The target is a membrane protein from Alphaproteobacteria, and the sequence used here may be only one domain of it. The binder is a nanobody that covers a mixed surface: two strands, the loop after them, and one face of a helix. Greasy side chains form its middle, with acidic and basic residues around them. A binder therefore has to fill hydrophobic ground and match charges at the same time.

Everything below, from the shapes of the complexes to the changes in binding, is computed from models rather than measured, so read each effect as a prediction. Whether any of these designs really binds is unknown.

Target sequence: MVAHGNQRNKWRREAFIEAYGPGRFTIGDRVINGALLVLPDRWIPLDVAKFDHLDEDILTAIKPLMDGLDILLIGTGASMALIPGYVREWALAAHMSMDPMDSGAAARTFNVLLSEERRVAALLFPV

Starting nanobody: DVQLQASGGGSVQAGGSLRLSCVASQNIYDDFTPGWYRQVPGSQRERVALIIEESPATAGSVEGRFTISRDNAKNSIYLQMNNLKPEDSAVYYCRAADDDDYWGQGTQVTVSS

Backbone model:
């Protein structure tokens, strides 16, 4: 059992992004192909791989997972993409500070914010 | 190796209901993002519903008429389809998305006017 307040055990259970490359991300010792939502303690695969294919149904389904979080990083792929209005409206309704960037920057920023115990998620699309 | 078996299709008149089932060969739905897709000949598959953990979502064209649900004890997801319309006629596929992307073999739904 992980003791409450033991920062070493809590930190080791967090979903740090160890690597990224074409088509994939590595979290812990697992390689995940495609796009994913990374939460502080787990990750969830998405059924689309490109930011252009993100749709309102995915956003609707992940909205309850934003409860208790403050920051959503969006890694749009190899370079930062323009964020459609429906995504911005969704983030406002979910009370999330949305921060789009290329996916490498998003992965690195997620790890920093997570290590600072910030309430962050990352929606990542691979390069 | 995961296998998905879809069933429950058939022929109904407009306004009718059907319930599709998709059973997985092992307990994977906690780690995968399951969904239902449909395809008419000559078109791409389109997602009609997904469920992420306990949170469902349905496509706008079927909102209020279709409901996705899951029963992890039976390794199954379901699609309840109500108030069916002729444009809902398609082959329906279940999918479990992760790094290997698993699809069922499909089940035909035919809605006559």

Residues are numbered sequentially along each chain, not by an antibody scheme. In the starting model, the binder's Arg47 pairs with target Asp47 and Asp55, while its Glu53 pairs with target Arg42. Ile52 in CDR2 rests on target Ile44 and Ala61, and Thr33 in CDR1 hydrogen-bonds to the backbone of target Pro45. Each design below edits the current lead, which is the best version so far.

## Design 1: Ala97 and Asp98

Does binding rise after p.Ala97Thr + p.Asp98Tyr? Both residues sit in CDR3. Ala97 packs against target Asp47, while Asp98 makes only slight contact with target Asn33 and Pro45.

Prediction: Yes, it rises, and this design becomes the current lead. Tyr98 now hydrogen-bonds to target Arg30 and packs on both Arg30 and Trp43, while Thr97 rests on Pro45. A likely reason is that the large aromatic ring covers far more of this patch than a short acid could, though the two edits were not separated.

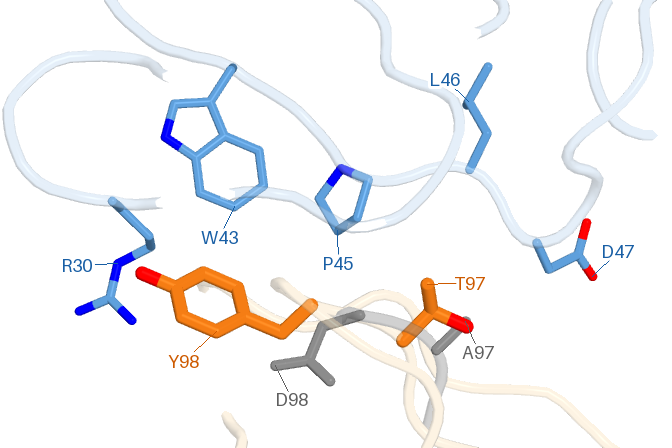
Close-up of p.Ala97Thr + p.Asp98Tyr near target Arg30, Trp43, Pro45 and Asp47, with the old side chains in gray, the new ones in orange and the target's residues in blue. Throughout, dashed lines are the polar contacts of just the one model drawn; a bond that most other predictions lack is treated as absent in the text.

## Design 2: Ile52 and Asp99

After p.Ile52Val + p.Asp99Gly, does binding to the target go down? Ile52, in CDR2, packs on target Ile58, Ala61 and Ile62. Asp99, in CDR3, forms a salt bridge with target Arg30, and its backbone pairs with that of target Asn33.

Prediction: Yes, it goes down, so the current lead stays. Val52 still reaches Ala61 and Ile62 but trades Ile58 for Ile44. Gly99 keeps the backbone pairing and loses the salt bridge. The missing negative charge opposite Arg30 probably contributes, but the slimmer Val52 may matter too.

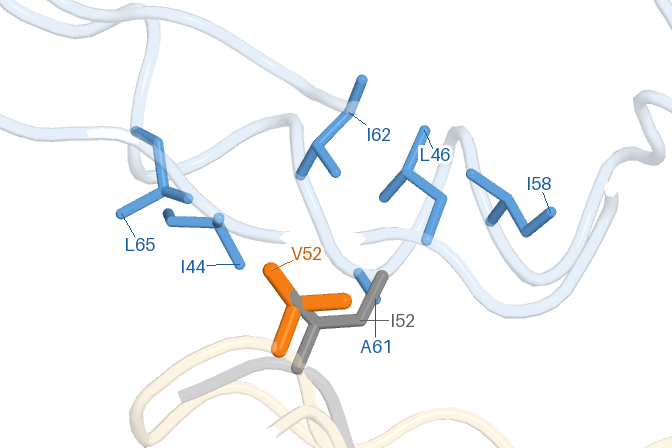
Close-up of p.Ile52Val beside target Ile44, Ile58, Ala61 and Ile62.

## Design 3: Thr58 and Tyr98

If we introduce p.Thr58Lys + p.Tyr98Met, should we expect the binder to improve? Thr58, in CDR2, only brushes target Asp57. Tyr98 holds target Arg30 and Trp43.

Prediction: No, expect a decline; the lead is unchanged. Lys58 finds no lasting partner on the target, and Met98 touches Arg30, Ile32 and Pro45 only lightly. Methionine is greasy but has neither tyrosine's ring nor its hydroxyl, which may be why the grip on Arg30 and Trp43 fades.

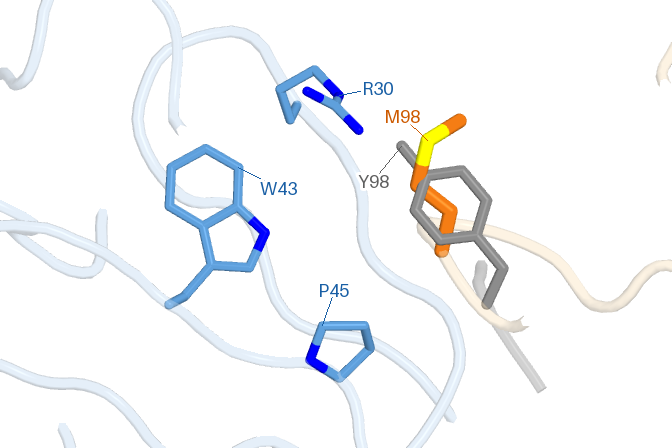
Close-up of p.Tyr98Met with target Arg30, Trp43 and Pro45.

## Design 4: Thr33 and Leu50

Does binding rise after p.Thr33Ile + p.Leu50Trp? Thr33 hydrogen-bonds to the backbone of target Pro45 and packs on that residue. Leu50, in CDR2, packs on target Asp57.

Prediction: No, it falls by a large margin, and the current lead remains in place. The model cannot settle on a reliable way to dock this design, so there are no contacts to interpret for Ile33 or Trp50. Tryptophan is much bulkier than leucine and isoleucine cannot hydrogen-bond through its side chain; either change could be at fault.

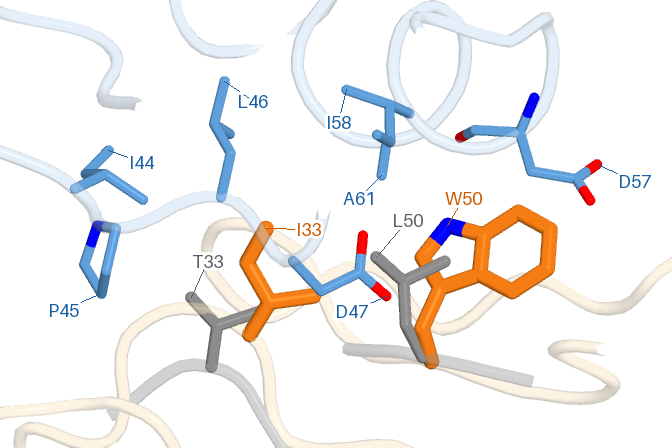
Close-up of p.Thr33Ile + p.Leu50Trp, the variant laid onto the earlier design's pose, with target Pro45, Asp47, Asp57 and Ala61 among the residues drawn.

## Design 5: Thr33 and Ser55

After p.Thr33Glu + p.Ser55Thr, does binding to the target go down? Thr33 has its hydrogen bond to the Pro45 backbone. Ser55, in CDR2, hydrogen-bonds to the backbone of target Ala61 and packs on it.

Prediction: Yes, it goes down, and by a lot, so the lead is kept. Glu33 does gain a salt bridge with target Arg8 and still packs on Pro45. However, both original hydrogen bonds disappear, as do Arg95's contacts with target Asp47 and Asp99's backbone pairing with Asn33. One new charge pair seems not to repay those losses.

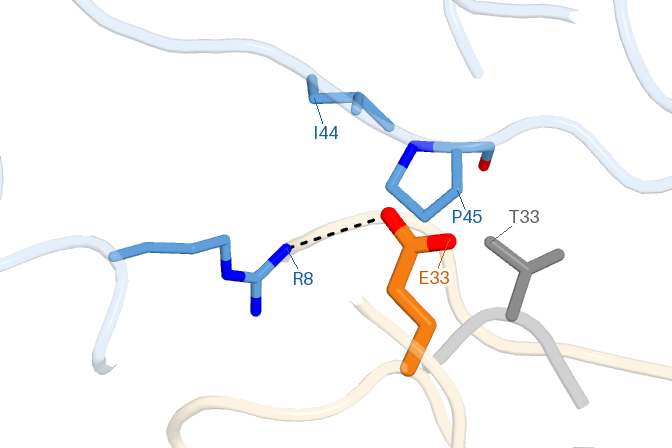
Close-up of p.Thr33Glu with target Arg8, Ile44 and Pro45.

## Design 6: Ile52 and Tyr98

If we introduce p.Ile52Thr + p.Tyr98Arg, should we expect the binder to improve? Ile52 lies on the greasy patch of target Ile58, Ala61 and Ile62, and Tyr98 bonds to and packs on target Arg30, with Trp43 alongside.

Prediction: No, expect a steep decline; the current lead stands. Thr52 picks up a hydrogen bond to the Ala61 backbone but no longer packs on Ile58 or Ile62. Arg98 puts a positive charge close to the positive Arg30. That repulsion is a likely cause, with the loss of greasy surface at 52 a possible second.

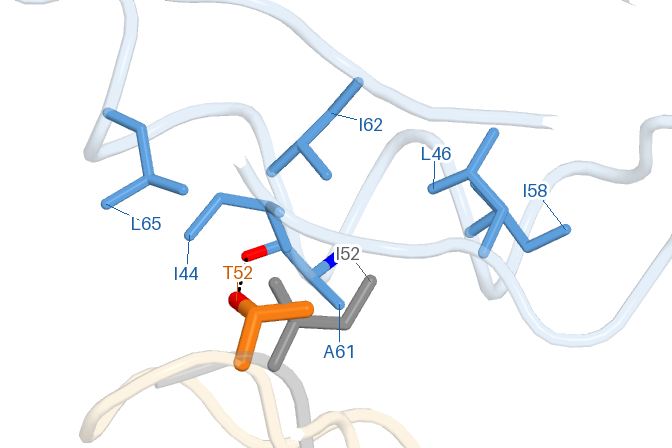
Close-up of p.Ile52Thr beside target Ile44, Ile58, Ala61 and Ile62.

## Design 7: Thr33 and Ala57

Does binding rise after p.Thr33Ile + p.Ala57His? Thr33 bonds to the Pro45 backbone, and Ala57, in CDR2, packs on target Asp57.

Prediction: No, it falls sharply, and the lead does not change. The whole binder shifts on the target. Ile33 ends up without a dependable contact, and His57 only grazes target Phe16. Histidine is much larger than alanine, so crowding may help push the binder away, but the pair leaves the blame undecided.

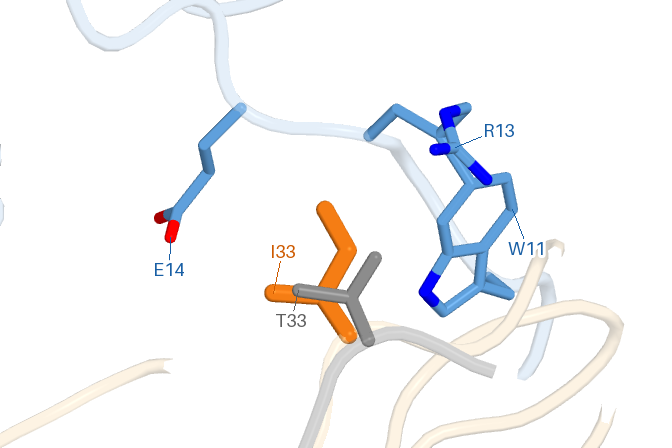
Close-up of p.Thr33Ile, the old binder laid onto the new pose, with target Trp11, Arg13 and Glu14.

## Design 8: Ser55 and Tyr98

After p.Ser55Ala + p.Tyr98Arg, does binding to the target go down? Ser55 hydrogen-bonds to the Ala61 backbone, and Tyr98 covers target Arg30 and Trp43.

Prediction: Yes, it drops heavily, so the current lead carries on. Ala55 cannot make the side-chain hydrogen bond and is left with a light touch on Ala61. Arg98 packs on Arg30 despite their like charges. Asp100 gains a hydrogen bond to target Asn33, but this does not rescue the design. Charge repulsion at 98 is again a reasonable suspect.

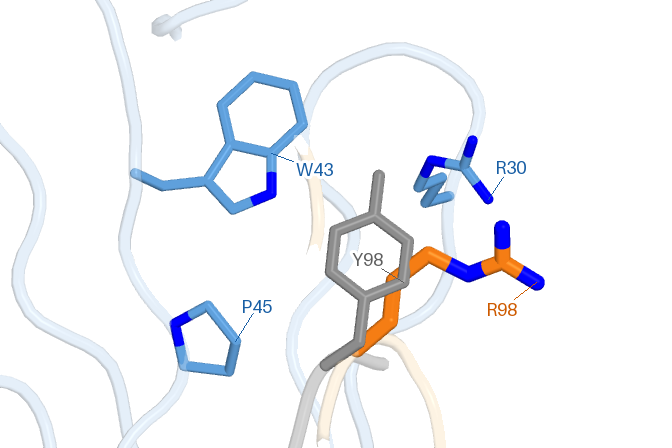
Close-up of p.Tyr98Arg with target Arg30, Trp43 and Pro45.

## Design 9: Thr97 and Tyr98

If we introduce p.Thr97Ile + p.Tyr98Val, should we expect the binder to improve? These CDR3 neighbours contact target Pro45 (Thr97) and target Arg30 and Trp43 (Tyr98).

Prediction: No, expect a decline, with the lead left as it was. Ile97 packs on both Pro45 and Asp47, a small gain. Val98 makes only faint contact with Ile32, Trp43 and Pro45. Valine is small and cannot hydrogen-bond through its side chain, which probably outweighs what Ile97 adds.

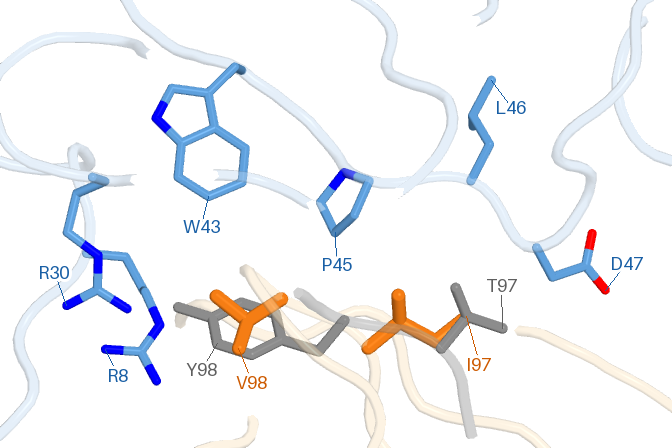
Close-up of p.Thr97Ile + p.Tyr98Val with target Arg30, Trp43, Pro45 and Asp47 among the residues drawn.

## Design 10: Thr33 and Asp99

Does binding rise after p.Thr33Ile + p.Asp99Ser? Thr33 bonds to the Pro45 backbone, while Asp99 has its salt bridge with target Arg30 and its backbone pairing with target Asn33.

Prediction: No, it falls a long way, and the current lead holds. Ile33 still packs on Pro45, but Ser99 keeps no firm contact at all. Arg95 also loses its hold on target Asp47. Serine is polar but uncharged, so it cannot replace the salt bridge to Arg30; the lost hydrogen bond at 33 may add to the damage.

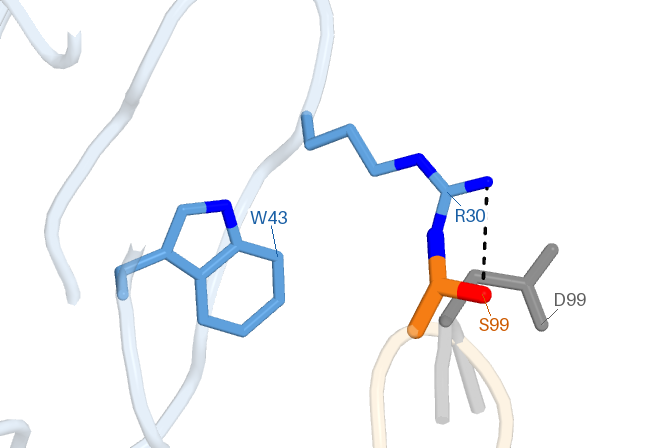
Close-up of p.Asp99Ser, the old binder laid onto the new pose, with target Arg30 and Trp43.

## Design 11: Ser55 and Asp100

After p.Ser55Phe + p.Asp100Asn, does binding to the target go down? Ser55 bonds to the Ala61 backbone and packs on that residue. Asp100, in CDR3, lies near target Asn33 with little real contact.

Prediction: No, it goes up instead, and this design is the new current lead. Phe55 gives up the hydrogen bond but spreads over target Ala61, Pro64 and Leu65, and Asn100 now hydrogen-bonds to Asn33. A large greasy ring plausibly suits this greasy stretch of helix, though the share owed to each edit is unknown.

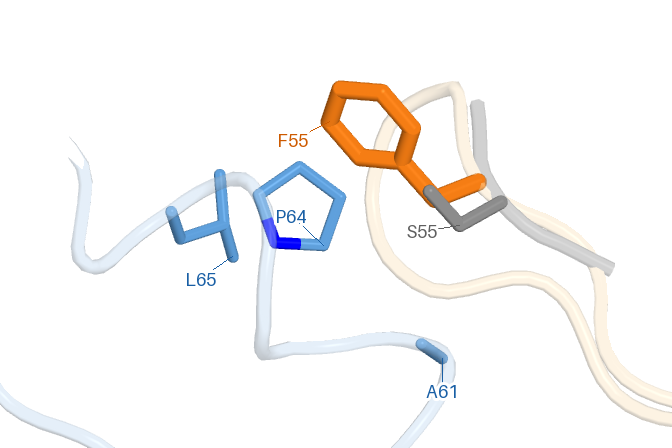
Close-up of p.Ser55Phe over target Ala61, Pro64 and Leu65.

## Design 12: Ala57 and Tyr98

If we introduce p.Ala57Val + p.Tyr98Val, should we expect the binder to improve? Ala57 packs on target Asp57 and Thr60, and Tyr98 holds target Arg30 and Trp43.

Prediction: No, expect a large decline; the lead is retained. Val57 keeps its old contacts and adds Ala61, so nothing visible is lost there. Val98 has only weak contacts with Arg30, Ile32, Trp43 and Pro45. Losing the aromatic ring is the likelier cause, but this pair cannot prove it.

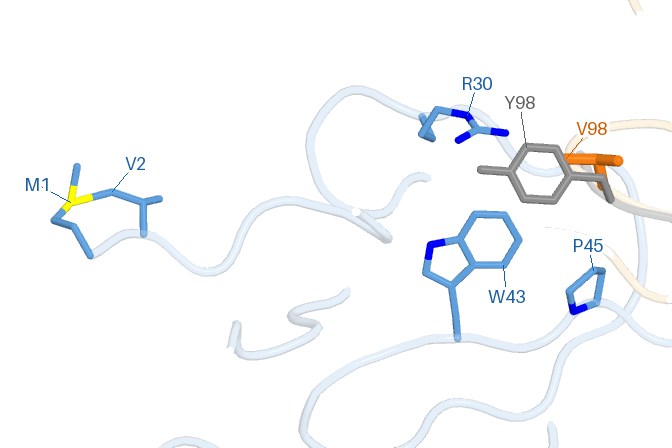
Close-up of p.Tyr98Val with target Arg30, Trp43 and Pro45 among the residues drawn.

## Design 13: Tyr29 and Asp31

Does binding rise after p.Tyr29Glu + p.Asp31Gln? Both are in CDR1. Tyr29 packs on target His4, and Asp31 has slight contact with target Arg8 and Pro45.

Prediction: No, it stays about flat, so the current lead is not replaced. Glu29 loses its place on His4, while Gln31 packs on target Trp43 and hydrogen-bonds to its backbone. The gain and the loss may simply offset each other.

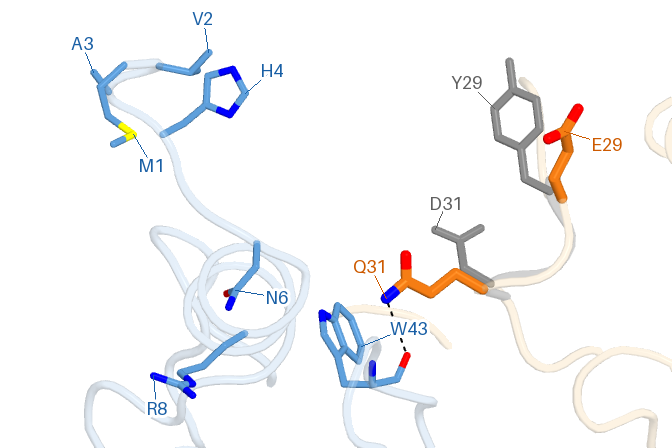
Close-up of p.Tyr29Glu + p.Asp31Gln with target His4, Arg8 and Trp43 among the residues drawn.

## Design 14: Asp31 and Arg95

After p.Asp31His + p.Arg95Gly, does binding to the target go down? Asp31 is a marginal contact near target Arg8 and Pro45. Arg95, in CDR3, hydrogen-bonds to the backbone of target Asp47 and packs on it.

Prediction: Yes, it goes down, and the lead stays put. His31 does well locally, with a hydrogen bond to target Arg30 and packing on Trp43. Gly95, having no side chain, leaves Asp47 without that partner, and the binder's Arg47 also loses its salt bridge to target Asp57. The loss around 95 probably outweighs the gain at 31.

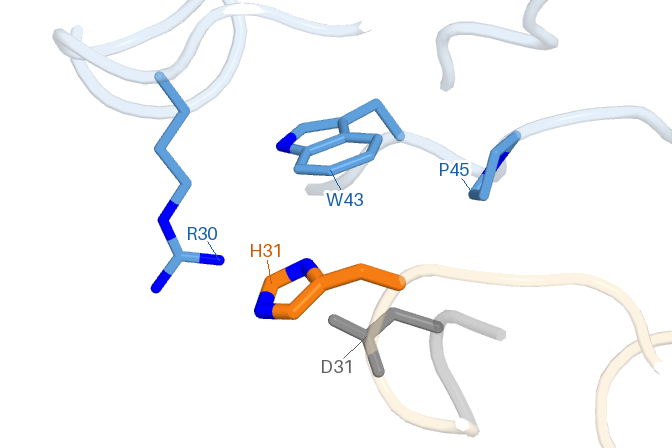
Close-up of p.Asp31His, the old binder laid onto the new pose, with target Arg30, Trp43 and Pro45.

## Design 15: Leu50 and Asn100

If we introduce p.Leu50Lys + p.Asn100Arg, should we expect the binder to improve? Leu50 packs on target Asp57, and Asn100 hydrogen-bonds to target Asn33.

Prediction: No, expect a severe decline, with no change of lead. Lys50 forms a salt bridge with target Asp47, but the binder's Arg47 loses its own bridge to that residue. Arg100 has no stable partner. The new lysine perhaps competes for an acid that is already satisfied, so its charge adds little.

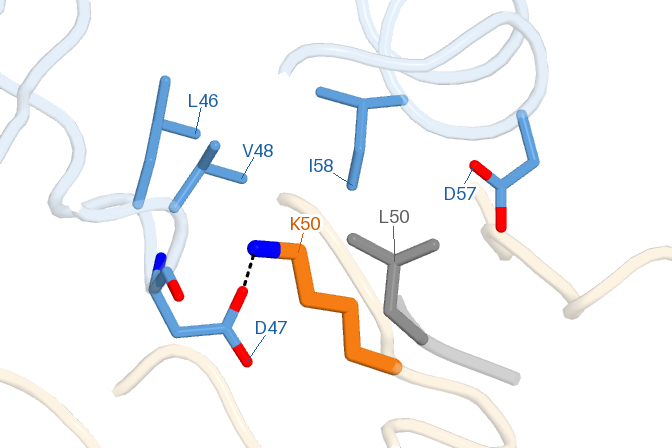
Close-up of p.Leu50Lys with target Asp47, Asp57 and Ile58 among the residues drawn.

## Design 16: Tyr29 and Pro34

Does binding rise after p.Tyr29Asn + p.Pro34Val? Both are in CDR1. Tyr29 packs on target His4, while Pro34 has no firm contact with the target.

Prediction: Yes, it rises, and this design takes over as the current lead. Neither Asn29 nor Val34 makes a steady contact. The one visible gain is elsewhere, where Asp99 now also packs on target Ile32. The contacts do not really explain the improvement.

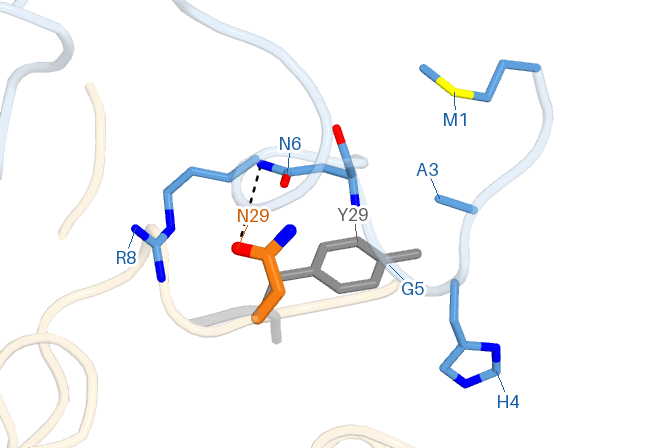
Close-up of p.Tyr29Asn with target His4 and Arg8 among the residues drawn.

## Design 17: Ala59 and Tyr98

After p.Ala59Tyr + p.Tyr98Arg, does binding to the target go down? Ala59, in CDR2, barely meets target Asp57. Tyr98 packs on target Arg30 and Trp43.

Prediction: Yes, it goes down by a wide margin, so the lead from design 16 stays. Tyr59 packs on Asp57 and hydrogen-bonds to its backbone, a real local gain. Arg98 still packs on Trp43 but sits close to Arg30 with the same charge, and Phe55 loses Ala61. Repulsion at 98 is the likeliest reason the gain at 59 does not show.

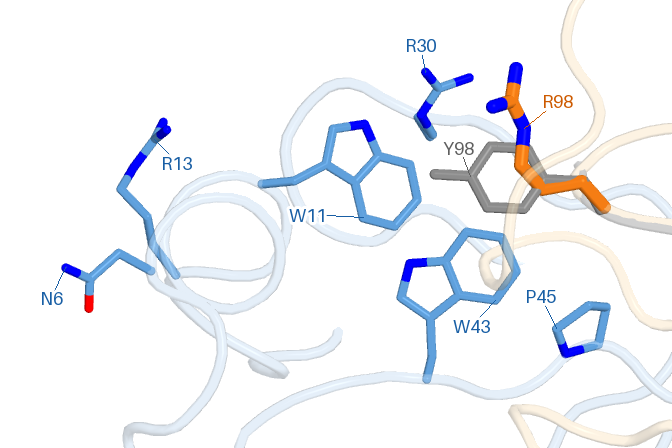
Close-up of p.Tyr98Arg with target Arg30, Trp43 and Pro45 among the residues drawn.

## The best design, and what this target wants

The best design overall is the one from design 16. It carries Asn29, Val34, Phe55, Thr97, Tyr98 and Asn100, and is predicted to bind far better than the starting nanobody.

Final sequence: DVQLQASGGGSVQAGGSLRLSCVASQNINDDFTVGWYRQVPGSQRERVALIIEEFPATAGSVEGRFTISRDNAKNSIYLQMNNLKPEDSAVYYCRATYDNDYWGQGTQVTVSS

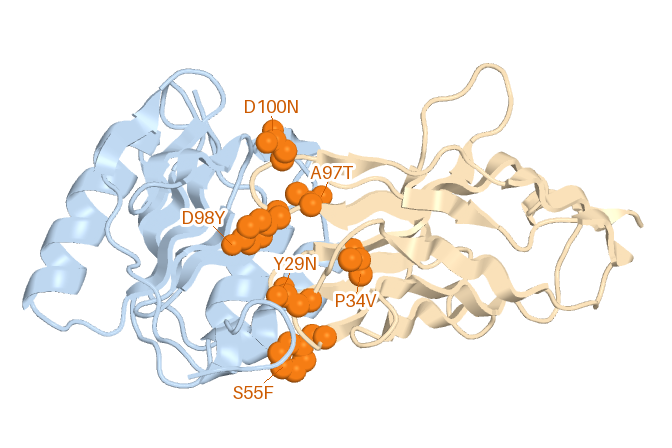
The whole final complex, with the target in pale blue, the binder in pale orange, and the side chains that differ from the start as orange spheres.

Almost every edit here was tested alongside another, so these lessons are what the predictions favor, not proven rules.

Position 98 faces target Arg30 and Trp43 and favors an aromatic side chain. Tyrosine came in with a gain, and every design that replaced it with methionine, valine or arginine fell. Arginine was there in three large drops, so avoid positive charge beside Arg30. Next door, position 99 favors aspartate, which pairs with Arg30; glycine and serine both came with losses.

Across the helix, position 55 favors a large greasy side chain over target Ala61, Pro64 and Leu65. Phenylalanine came with a gain, while threonine and alanine appeared in designs that fell. Position 52 seems to want the full bulk of isoleucine, since valine and threonine both accompanied declines. At 50, leucine looks safer than tryptophan or lysine, and at 57 small alanine looks safer than histidine or valine, though the valine result may belong to its partner edit.

At 33, keep threonine and its hydrogen bond to the Pro45 backbone: all four designs that lost it fell far. Keep Arg95 near target Asp47, and asparagine at 100 to meet target Asn33. The binder's Arg47 and Glu53 hold charge pairs throughout the final interface and were never edited, so their importance is inferred from contacts alone. Positions 29 and 34 are the open question, because their gain came without contacts to account for it.